The target is a bacterial dienelactone hydrolase.

Target sequence: MLRTTILAILFVAHSLTLSAEWITEQVPYQLNGTQFEGQLIYQASKQSLPAILMVPNWMGPTENATQKAKMIAQKGFAVFIADMYGIDIRPQNTQESAAAAGSVRADRPLMRARAQKAVDVLHQLADKHPINPDKTLSIGFCFGGGTVLELARSGTDSVQGVISFHGNLDTPNPSDAEQIKVPVLVLHGADDPYVPKAQIDDFFAEMQGAQVDFQFIAFGGAVHSFTNPEAQSEGARYHERSAKRSFAIMDDFAAEVLDL

Starting nanobody, numbered sequentially along the chain: EVKLVESGGGLVQPGGSLRLSCAASGSSFLLVLMGWYRQTPGKQRDLVADISDSGYTEYGDSVKGRFTISRDNTKNTVYLQMNSLKPEDTAVYYCYGYTMSGEKYWGQGTQVTVSS

Folding the sequences together gives this model.
Amino acid sequence: MLRTTILAILFVAHSLTLSAEWITEQVPYQLNGTQFEGQLIYQASKQSLPAILMVPNWMGPTENATQKAKMIAQKGFAVFIADMYGIDIRPQNTQESAAAAGSVRADRPLMRARAQKAVDVLHQLADKHPINPDKTLSIGFCFGGGTVLELARSGTDSVQGVISFHGNLDTPNPSDAEQIKVPVLVLHGADDPYVPKAQIDDFFAEMQGAQVDFQFIAFGGAVHSFTNPEAQSEGARYHERSAKRSFAIMDDFAAEVLDL
Amino acid sequence: EVKLVESGGGLVQPGGSLRLSCAASGSSFLLVLMGWYRQTPGKQRDLVADISDSGYTEYGDSVKGRFTISRDNTKNTVYLQMNSLKPEDTAVYYCYGYTMSGEKYWGQGTQVTVSS
């Protein structure tokens, strides 16, 4: 009698767990005649989800980016992976990645326009998906970190905050920080060999001079790409403790700026 | 501001060897990619070889098996060992590098002449 009741409860519990569904959708869009393809990722929900625009590292929208987006989405976000390059540009090595990222960074108005377009597309997806466009965060990694800082510098209010993970801090137009309307969070590897101290000093002067609501957190012992489990080089390397801390800090920031 | 300084070019006989080096200076930060292009008069620069800061290499087809690229990250320096040199290898050899932000830098070039 008692064995049959326990078995039925276990089967029901496992069935409900196994019915949780990932929604993953490729999302084509255009800007100024260029074709893009982003990716929407969330777990099926009856409630409206807060949204994250995720700008990937300079490899673009890869399987690595998808796995990072899934880790974030399971926290209760709808995540949209931006395509900063267009469908015809998918870097396959370091040289191609550097050239693609450098081309976009050399044209900051284009960089900002593409980041803003990705936000607009994410918000339009609310018509068919359980996404709350009024609760949107933009985050980015490496190249994507610099991208979301440029998005903030554009003066957009389409997002409620931006987070840069181990990213470029520099801008050719530091006075544009006067346009920033949203909180800025920078999560930095203290030992990052690609971001010189002078760039950090210039970033502080930029943010302070424009009275930006910003936080800068440096993780001792972490280098570039400390959130990427596949990073294994001397200058770009996974650091598990810093990665976990950085995502915990992201959770607190998101709860505050999105009223969660 | 990155400055790339080449050395080691010169005149060599066919079948001979040269070793080029290129040091990055004017910055404390690591270049993600360093390498060499070469140019003959009236032509575009062609990839010779490059090497990432993690040691991943790429070679132009015409130099595979004859040239070897290496780097010392502690000195931000790249080396090109050129063996079995041919008259067709005669060119100006340019060091280049990429930053993690995708900025490209070029050296001033060093002449390599393969002639008997």

All structures and effects on binding described here come from computer predictions, and none has been measured.

The first variant, p.Ser101Phe in CDR3, scores above the starting design. The serine lies against the target's Arg105 and makes a backbone hydrogen bond with it. Phenylalanine gives up that contact and settles among the target's Cys142, Gly167, Asn168, Tyr194, Val195 and His224. The likely benefit is that its ring fills a pocket that serine is too small to occupy. Elsewhere, the binder's Glu103 gains a salt bridge with Arg105, and its Asp50 replaces its Tyr37 as the hydrogen-bond partner of the target's Gln95. This becomes the best design so far.

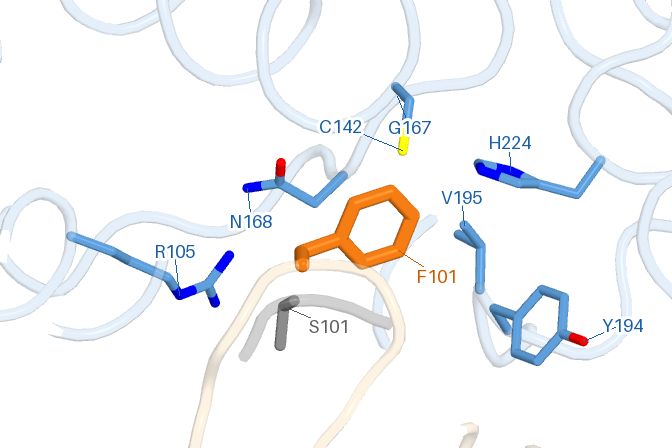
The p.Ser101Phe site with target Arg105, Cys142, Tyr194 and His224, showing the old side chain in gray, the new one in orange and target residues in blue. The close-ups each come from a single predicted structure, whose polar contacts are dashed; the text counts only contacts that most of the models share.

With p.Phe101Tyr, the design scores below the phenylalanine version. Tyrosine keeps most of the pocket contacts and forms hydrogen bonds involving the target's Arg105 and the backbone of Asn168. However, it stops packing against the target's Tyr194, and the bond from binder Asp50 to Gln95 disappears. The added hydroxyl may shift the ring at a cost that the new bonds do not repay, so Phe101 stays.

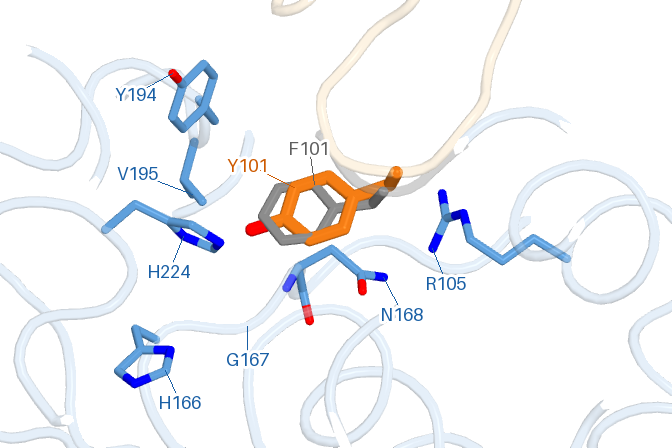
The p.Phe101Tyr site with target Arg105, Asn168, Tyr194 and His224.

The variant p.Phe101Asn also scores below the best design so far. The smaller, polar side chain rests only against the target's Arg105 and Asn168, and the binder's Glu103 loses its salt bridge. Much of the starting arrangement returns, including the bond from binder Tyr37 to target Gln95. In this setting, asparagine appears to leave the pocket largely empty.

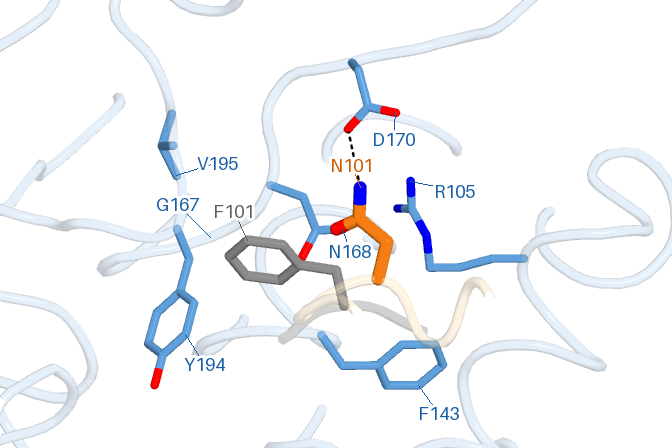
The p.Phe101Asn site with target Arg105, Asn168, Tyr194 and Val195.

Combining p.Ser27Gly/p.Asp53Pro/p.Gly102Leu gives a variant that scores far below the best design so far. No reliable binding arrangement is predicted, so there are no new contacts to read. Beforehand, Ser27 in CDR1 has no stable partner, Asp53 in CDR2 hydrogen-bonds to the target's Tyr194, and Gly102 in CDR3 grazes the target's Trp58 and a nearby helix. Proline removes the Asp53 side chain and restricts the backbone, while leucine adds bulk near that helix. Either could matter, but their effects cannot be separated.

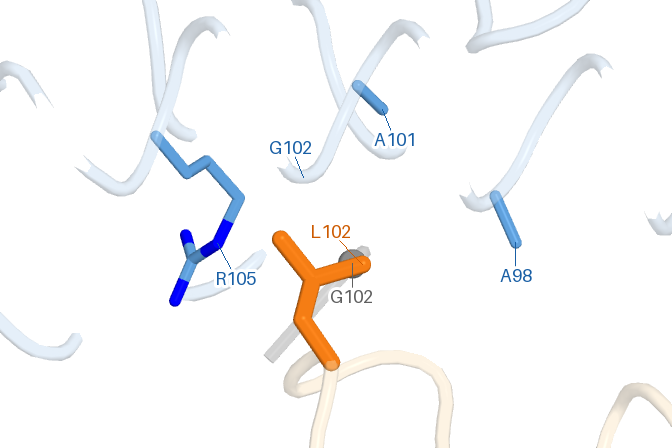
The p.Gly102Leu site with target Ala98, Ala101, Gly102 and Arg105.

The CDR3 variant p.Tyr98Gly/p.Phe101Leu/p.Gly102Phe scores below the best design so far. Glycine at 98 loses the tyrosine's packing against the target's Ala98. Leucine at 101 retains target Asn168, Tyr194 and His224 but loses Cys142, Gly167 and Val195. The new Phe102 does gain packing, against the target's Trp58, Ala101, Gly102 and Arg105. CDR1 also shifts, breaking the backbone bond between binder Leu30 and target Pro193. Together, the losses seem to outweigh the new contacts.

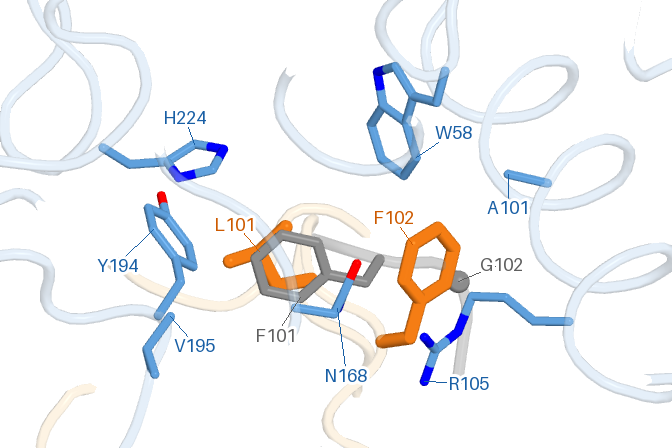
The p.Phe101Leu and p.Gly102Phe sites with target Trp58, Arg105, Asn168 and Tyr194.

Another CDR3 combination, p.Tyr98Arg/p.Met100Pro/p.Phe101Asn, scores far below the best design so far and yields no dependable model of the complex. It replaces three neighbors that all pack on the target: Tyr98 on Ala98, Met100 on Trp58, Tyr194 and His224, and Phe101 in the pocket. The asparagine has already proved unfavorable alone in this background, but this variant cannot show what the other mutations contribute.

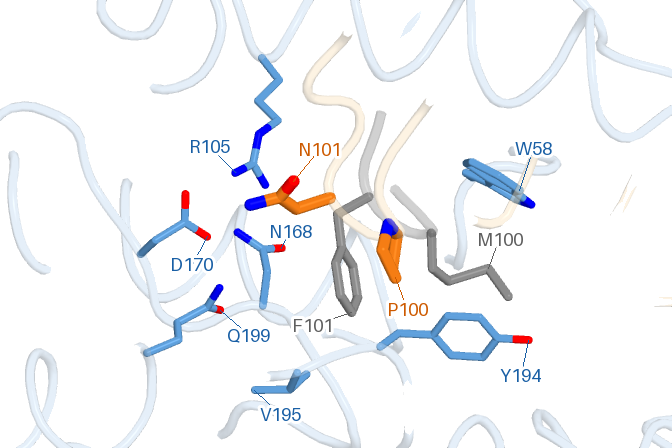
The p.Phe101Asn and p.Met100Pro sites, overlaid on the earlier design's pose, with target Trp58, Arg105, Asn168 and Tyr194.

In CDR1, p.Val32Thr scores below the best design so far. Valine packs against the target's Trp58 and Tyr194, whereas threonine keeps only Trp58. The two side chains have similar shapes, so the probable drawback is a hydroxyl replacing a methyl beside aromatic rings. New CDR2 contacts with the target's Asn93, Thr94 and Gln95 do not compensate, and valine is retained.

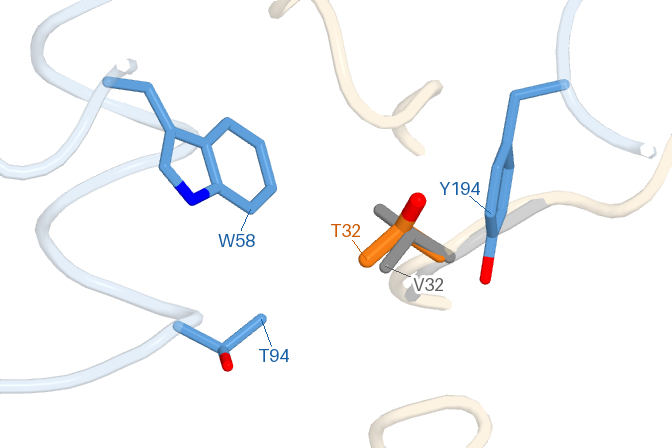
The p.Val32Thr site with target Trp58, Thr94 and Tyr194.

On its own, p.Met100Pro scores above the best design so far and is carried forward alongside Phe101. Proline keeps methionine's packing against the target's Trp58, Tyr194 and His224 and adds Cys142. Its compact ring may suit these aromatic neighbors while steadying CDR3. In CDR2, Ser52 now meets the target's Thr94, and Tyr56 reaches Asn93 and Gln95. The earlier collapse of a variant containing Pro100 therefore seems to depend on the accompanying mutations.

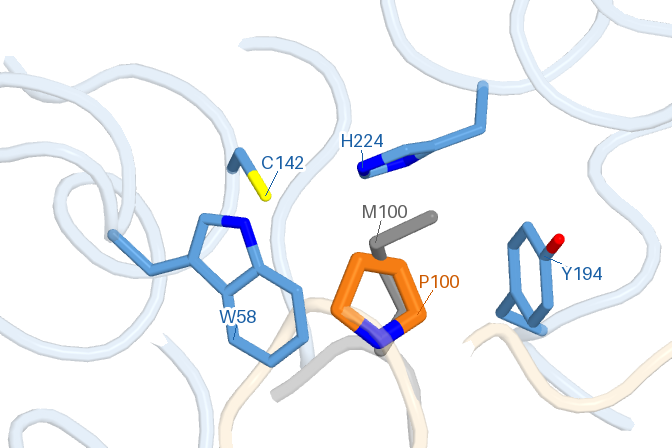
The p.Met100Pro site with target Trp58, Cys142, Tyr194 and His224.

The variant p.Ser28Asn/p.Leu30Arg/p.Tyr98Phe scores about level with the best design so far and is not adopted. In CDR1, Asn28 brushes the target's Pro193, where serine had no stable contact. Arg30 engages more closely than leucine, adding a backbone bond to Pro193 and a salt bridge with the target's Glu234. Phe98 packs on the target's Ala98 just as tyrosine does, suggesting that this contact needs no hydroxyl. The added interactions bring no net predicted gain.

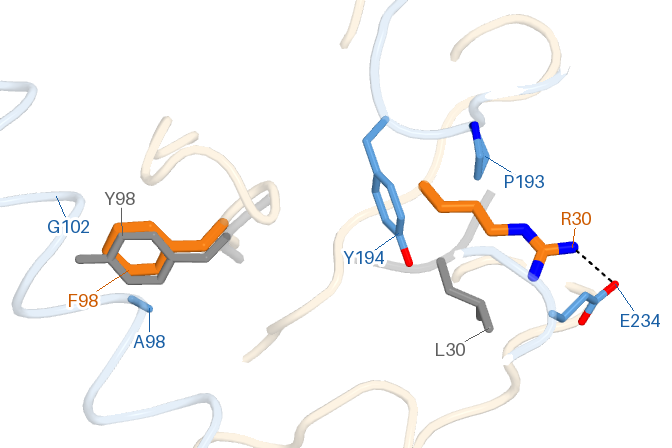
The p.Leu30Arg and p.Tyr98Phe sites with target Ala98, Pro193, Tyr194 and Glu234.

With p.Ser28Asn/p.Tyr56Asn/p.Gly102Ala, the variant scores above the best design so far, and all three mutations are kept. Asn28 again only skims the target's Pro193. Asn56 in CDR2 preserves the backbone hydrogen bond with target Gln95 while shedding tyrosine's packing on Asn93 and Gln95. Ala102 turns glycine's glancing contacts into packing against the target's Trp58 and Ala101. A methyl filling a small gap is a plausible explanation, although none of these mutations is tested alone. The gain comes despite the loss of the salt bridge between binder Glu103 and target Arg105.

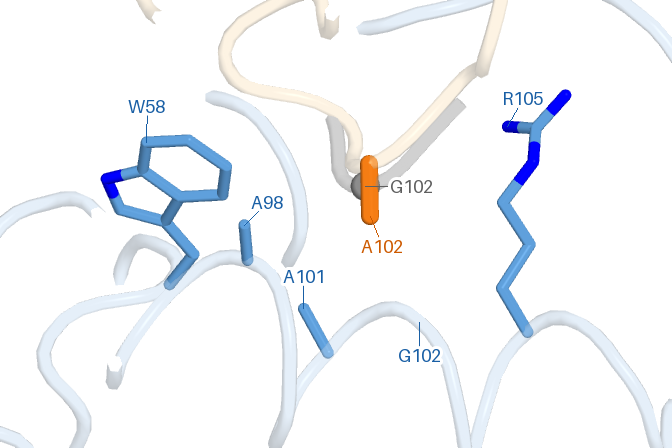
The p.Gly102Ala site with target Trp58, Ala98, Ala101 and Arg105.

Next, p.Asn56Gly/p.Phe101Trp/p.Ala102Arg scores far below the best design so far, with no trustworthy placement on the target. Glycine loosens the CDR2 backbone where Asn56 bonds to target Gln95. Tryptophan may be too large for the Phe101 pocket, and arginine puts a long, positive side chain where alanine fits, near the target's Arg105. Crowding and repulsion are reasonable guesses, but neither is demonstrated.

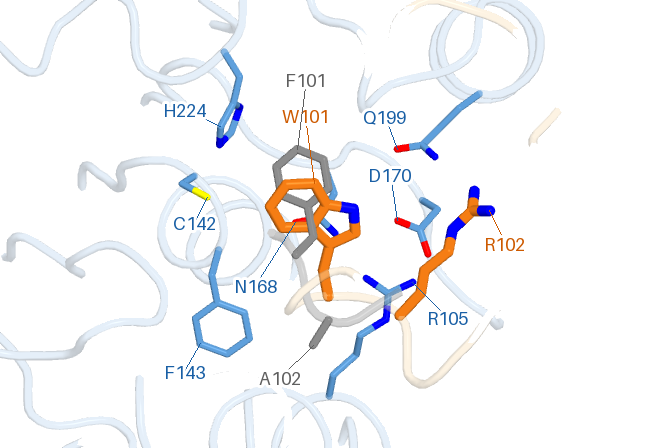
The p.Phe101Trp and p.Ala102Arg sites, overlaid on the earlier design's pose, with target Arg105, Cys142, Phe143 and His224.

Back in CDR1, p.Leu31Trp scores below the best design so far. Leucine only grazes the target's Tyr194, and tryptophan finds no stable partner at all. Its neighbors rearrange: binder Phe29 moves from target Pro196 to Pro193, and Leu30 trades its hold on Pro193 for a backbone bond with Tyr194. The large ring appears to disturb the loop without adding packing of its own.

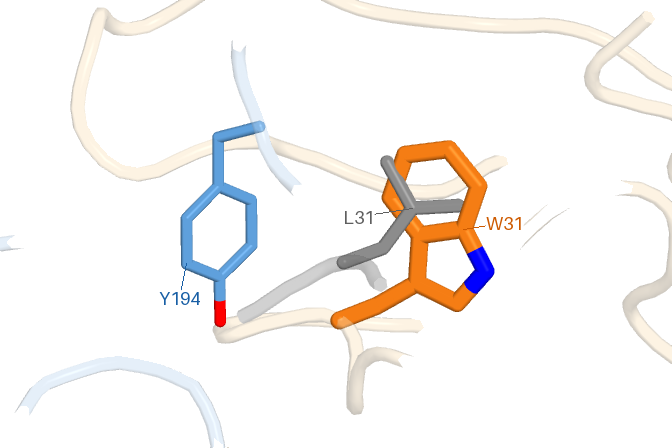
The p.Leu31Trp site with target Tyr194.

The combination p.Leu30Arg/p.Glu58Asn/p.Phe101Asn scores roughly the same as the best design so far, which stays in place. Arg30 forms the salt bridge with target Glu234, and binder position 58 in CDR2 barely reaches target Gln95 with either side chain. Asn101 loses the target's Tyr194, Val195 and His224, but this time packs on Cys142, Gly167 and Asn168. Binder Ala102 gains a backbone bond with target Arg105, while Pro100 loses Cys142. The loop now carrying Pro100 and Ala102 may hold asparagine in the pocket better, though the contacts do not fully explain why losing the ring is tolerated.

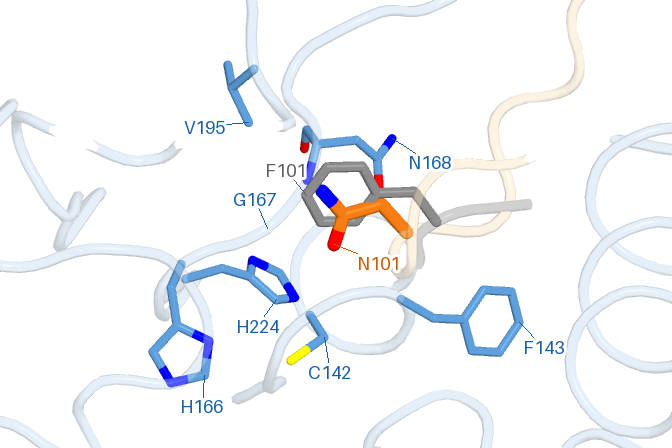
The p.Phe101Asn site with target Cys142, Gly167, Asn168 and His224.

Taken alone, p.Leu30Arg scores on a par with the best design so far, so leucine remains. Both residues make the backbone bond with the target's Pro193 and pack on Pro193 and Tyr194. Arginine exchanges packing on Glu234 for a salt bridge, whose benefit may be offset by the cost of pulling charged groups away from water. This also suggests that Arg30 is not what compensates for Asn101 in the previous variant.

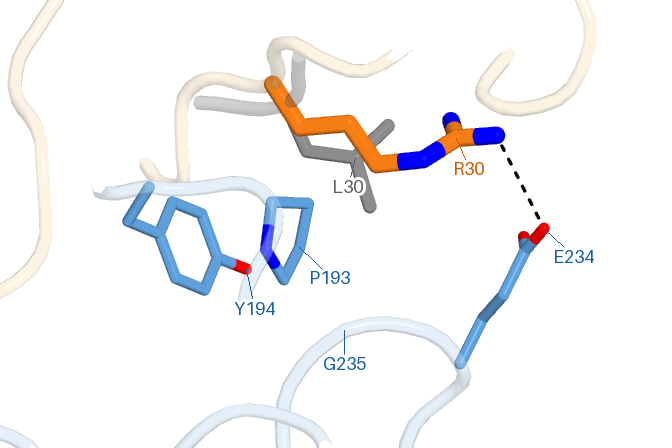
The p.Leu30Arg site with target Pro193, Tyr194 and Glu234.

The best design overall carries p.Ser28Asn/p.Tyr56Asn/p.Met100Pro/p.Ser101Phe/p.Gly102Ala. It scores far above the starting nanobody, and its interface is predicted with confidence.

Final sequence: EVKLVESGGGLVQPGGSLRLSCAASGSNFLLVLMGWYRQTPGKQRDLVADISDSGNTEYGDSVKGRFTISRDNTKNTVYLQMNSLKPEDTAVYYCYGYTPFAEKYWGQGTQVTVSS

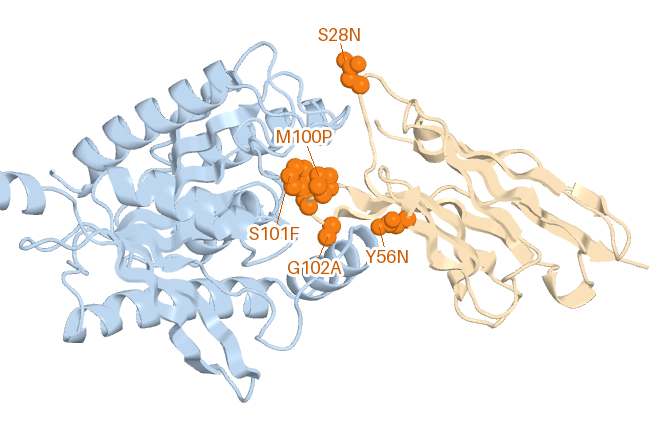
The final complex, with the target in pale blue, the binder in pale orange and side chains that differ from the start as orange spheres.

For this target, the predictions favor a closely fitted CDR3. At binder position 101, phenylalanine is the best-supported choice for the pocket around the target's Cys142, Asn168, Tyr194, Val195 and His224. Tyrosine does less well, and asparagine is tolerated only in one combination. Position 100 favors proline against the target's Trp58, Tyr194 and His224. Position 102 appears to suit a small residue such as alanine, while 98 supplies an aromatic ring against the target's Ala98.

Around that core, the predictions favor nonpolar Val32 and a CDR1 shape that keeps Phe29 on the target's Tyr194 and Pro196 and the backbone of position 30 on Pro193. Leucine and arginine serve about equally at 30. CDR2 supports the interface through Asp50, Ser52 and Asn56, which meet the target's Thr94 and Gln95. The predictions argue against threonine at 32 and tryptophan at 31. Bulky residues at 102, tryptophan at 101 and proline at 53 also warrant caution, although they appear only in combinations. An extra hydrogen bond or salt bridge is not, by itself, a reason to expect tighter binding.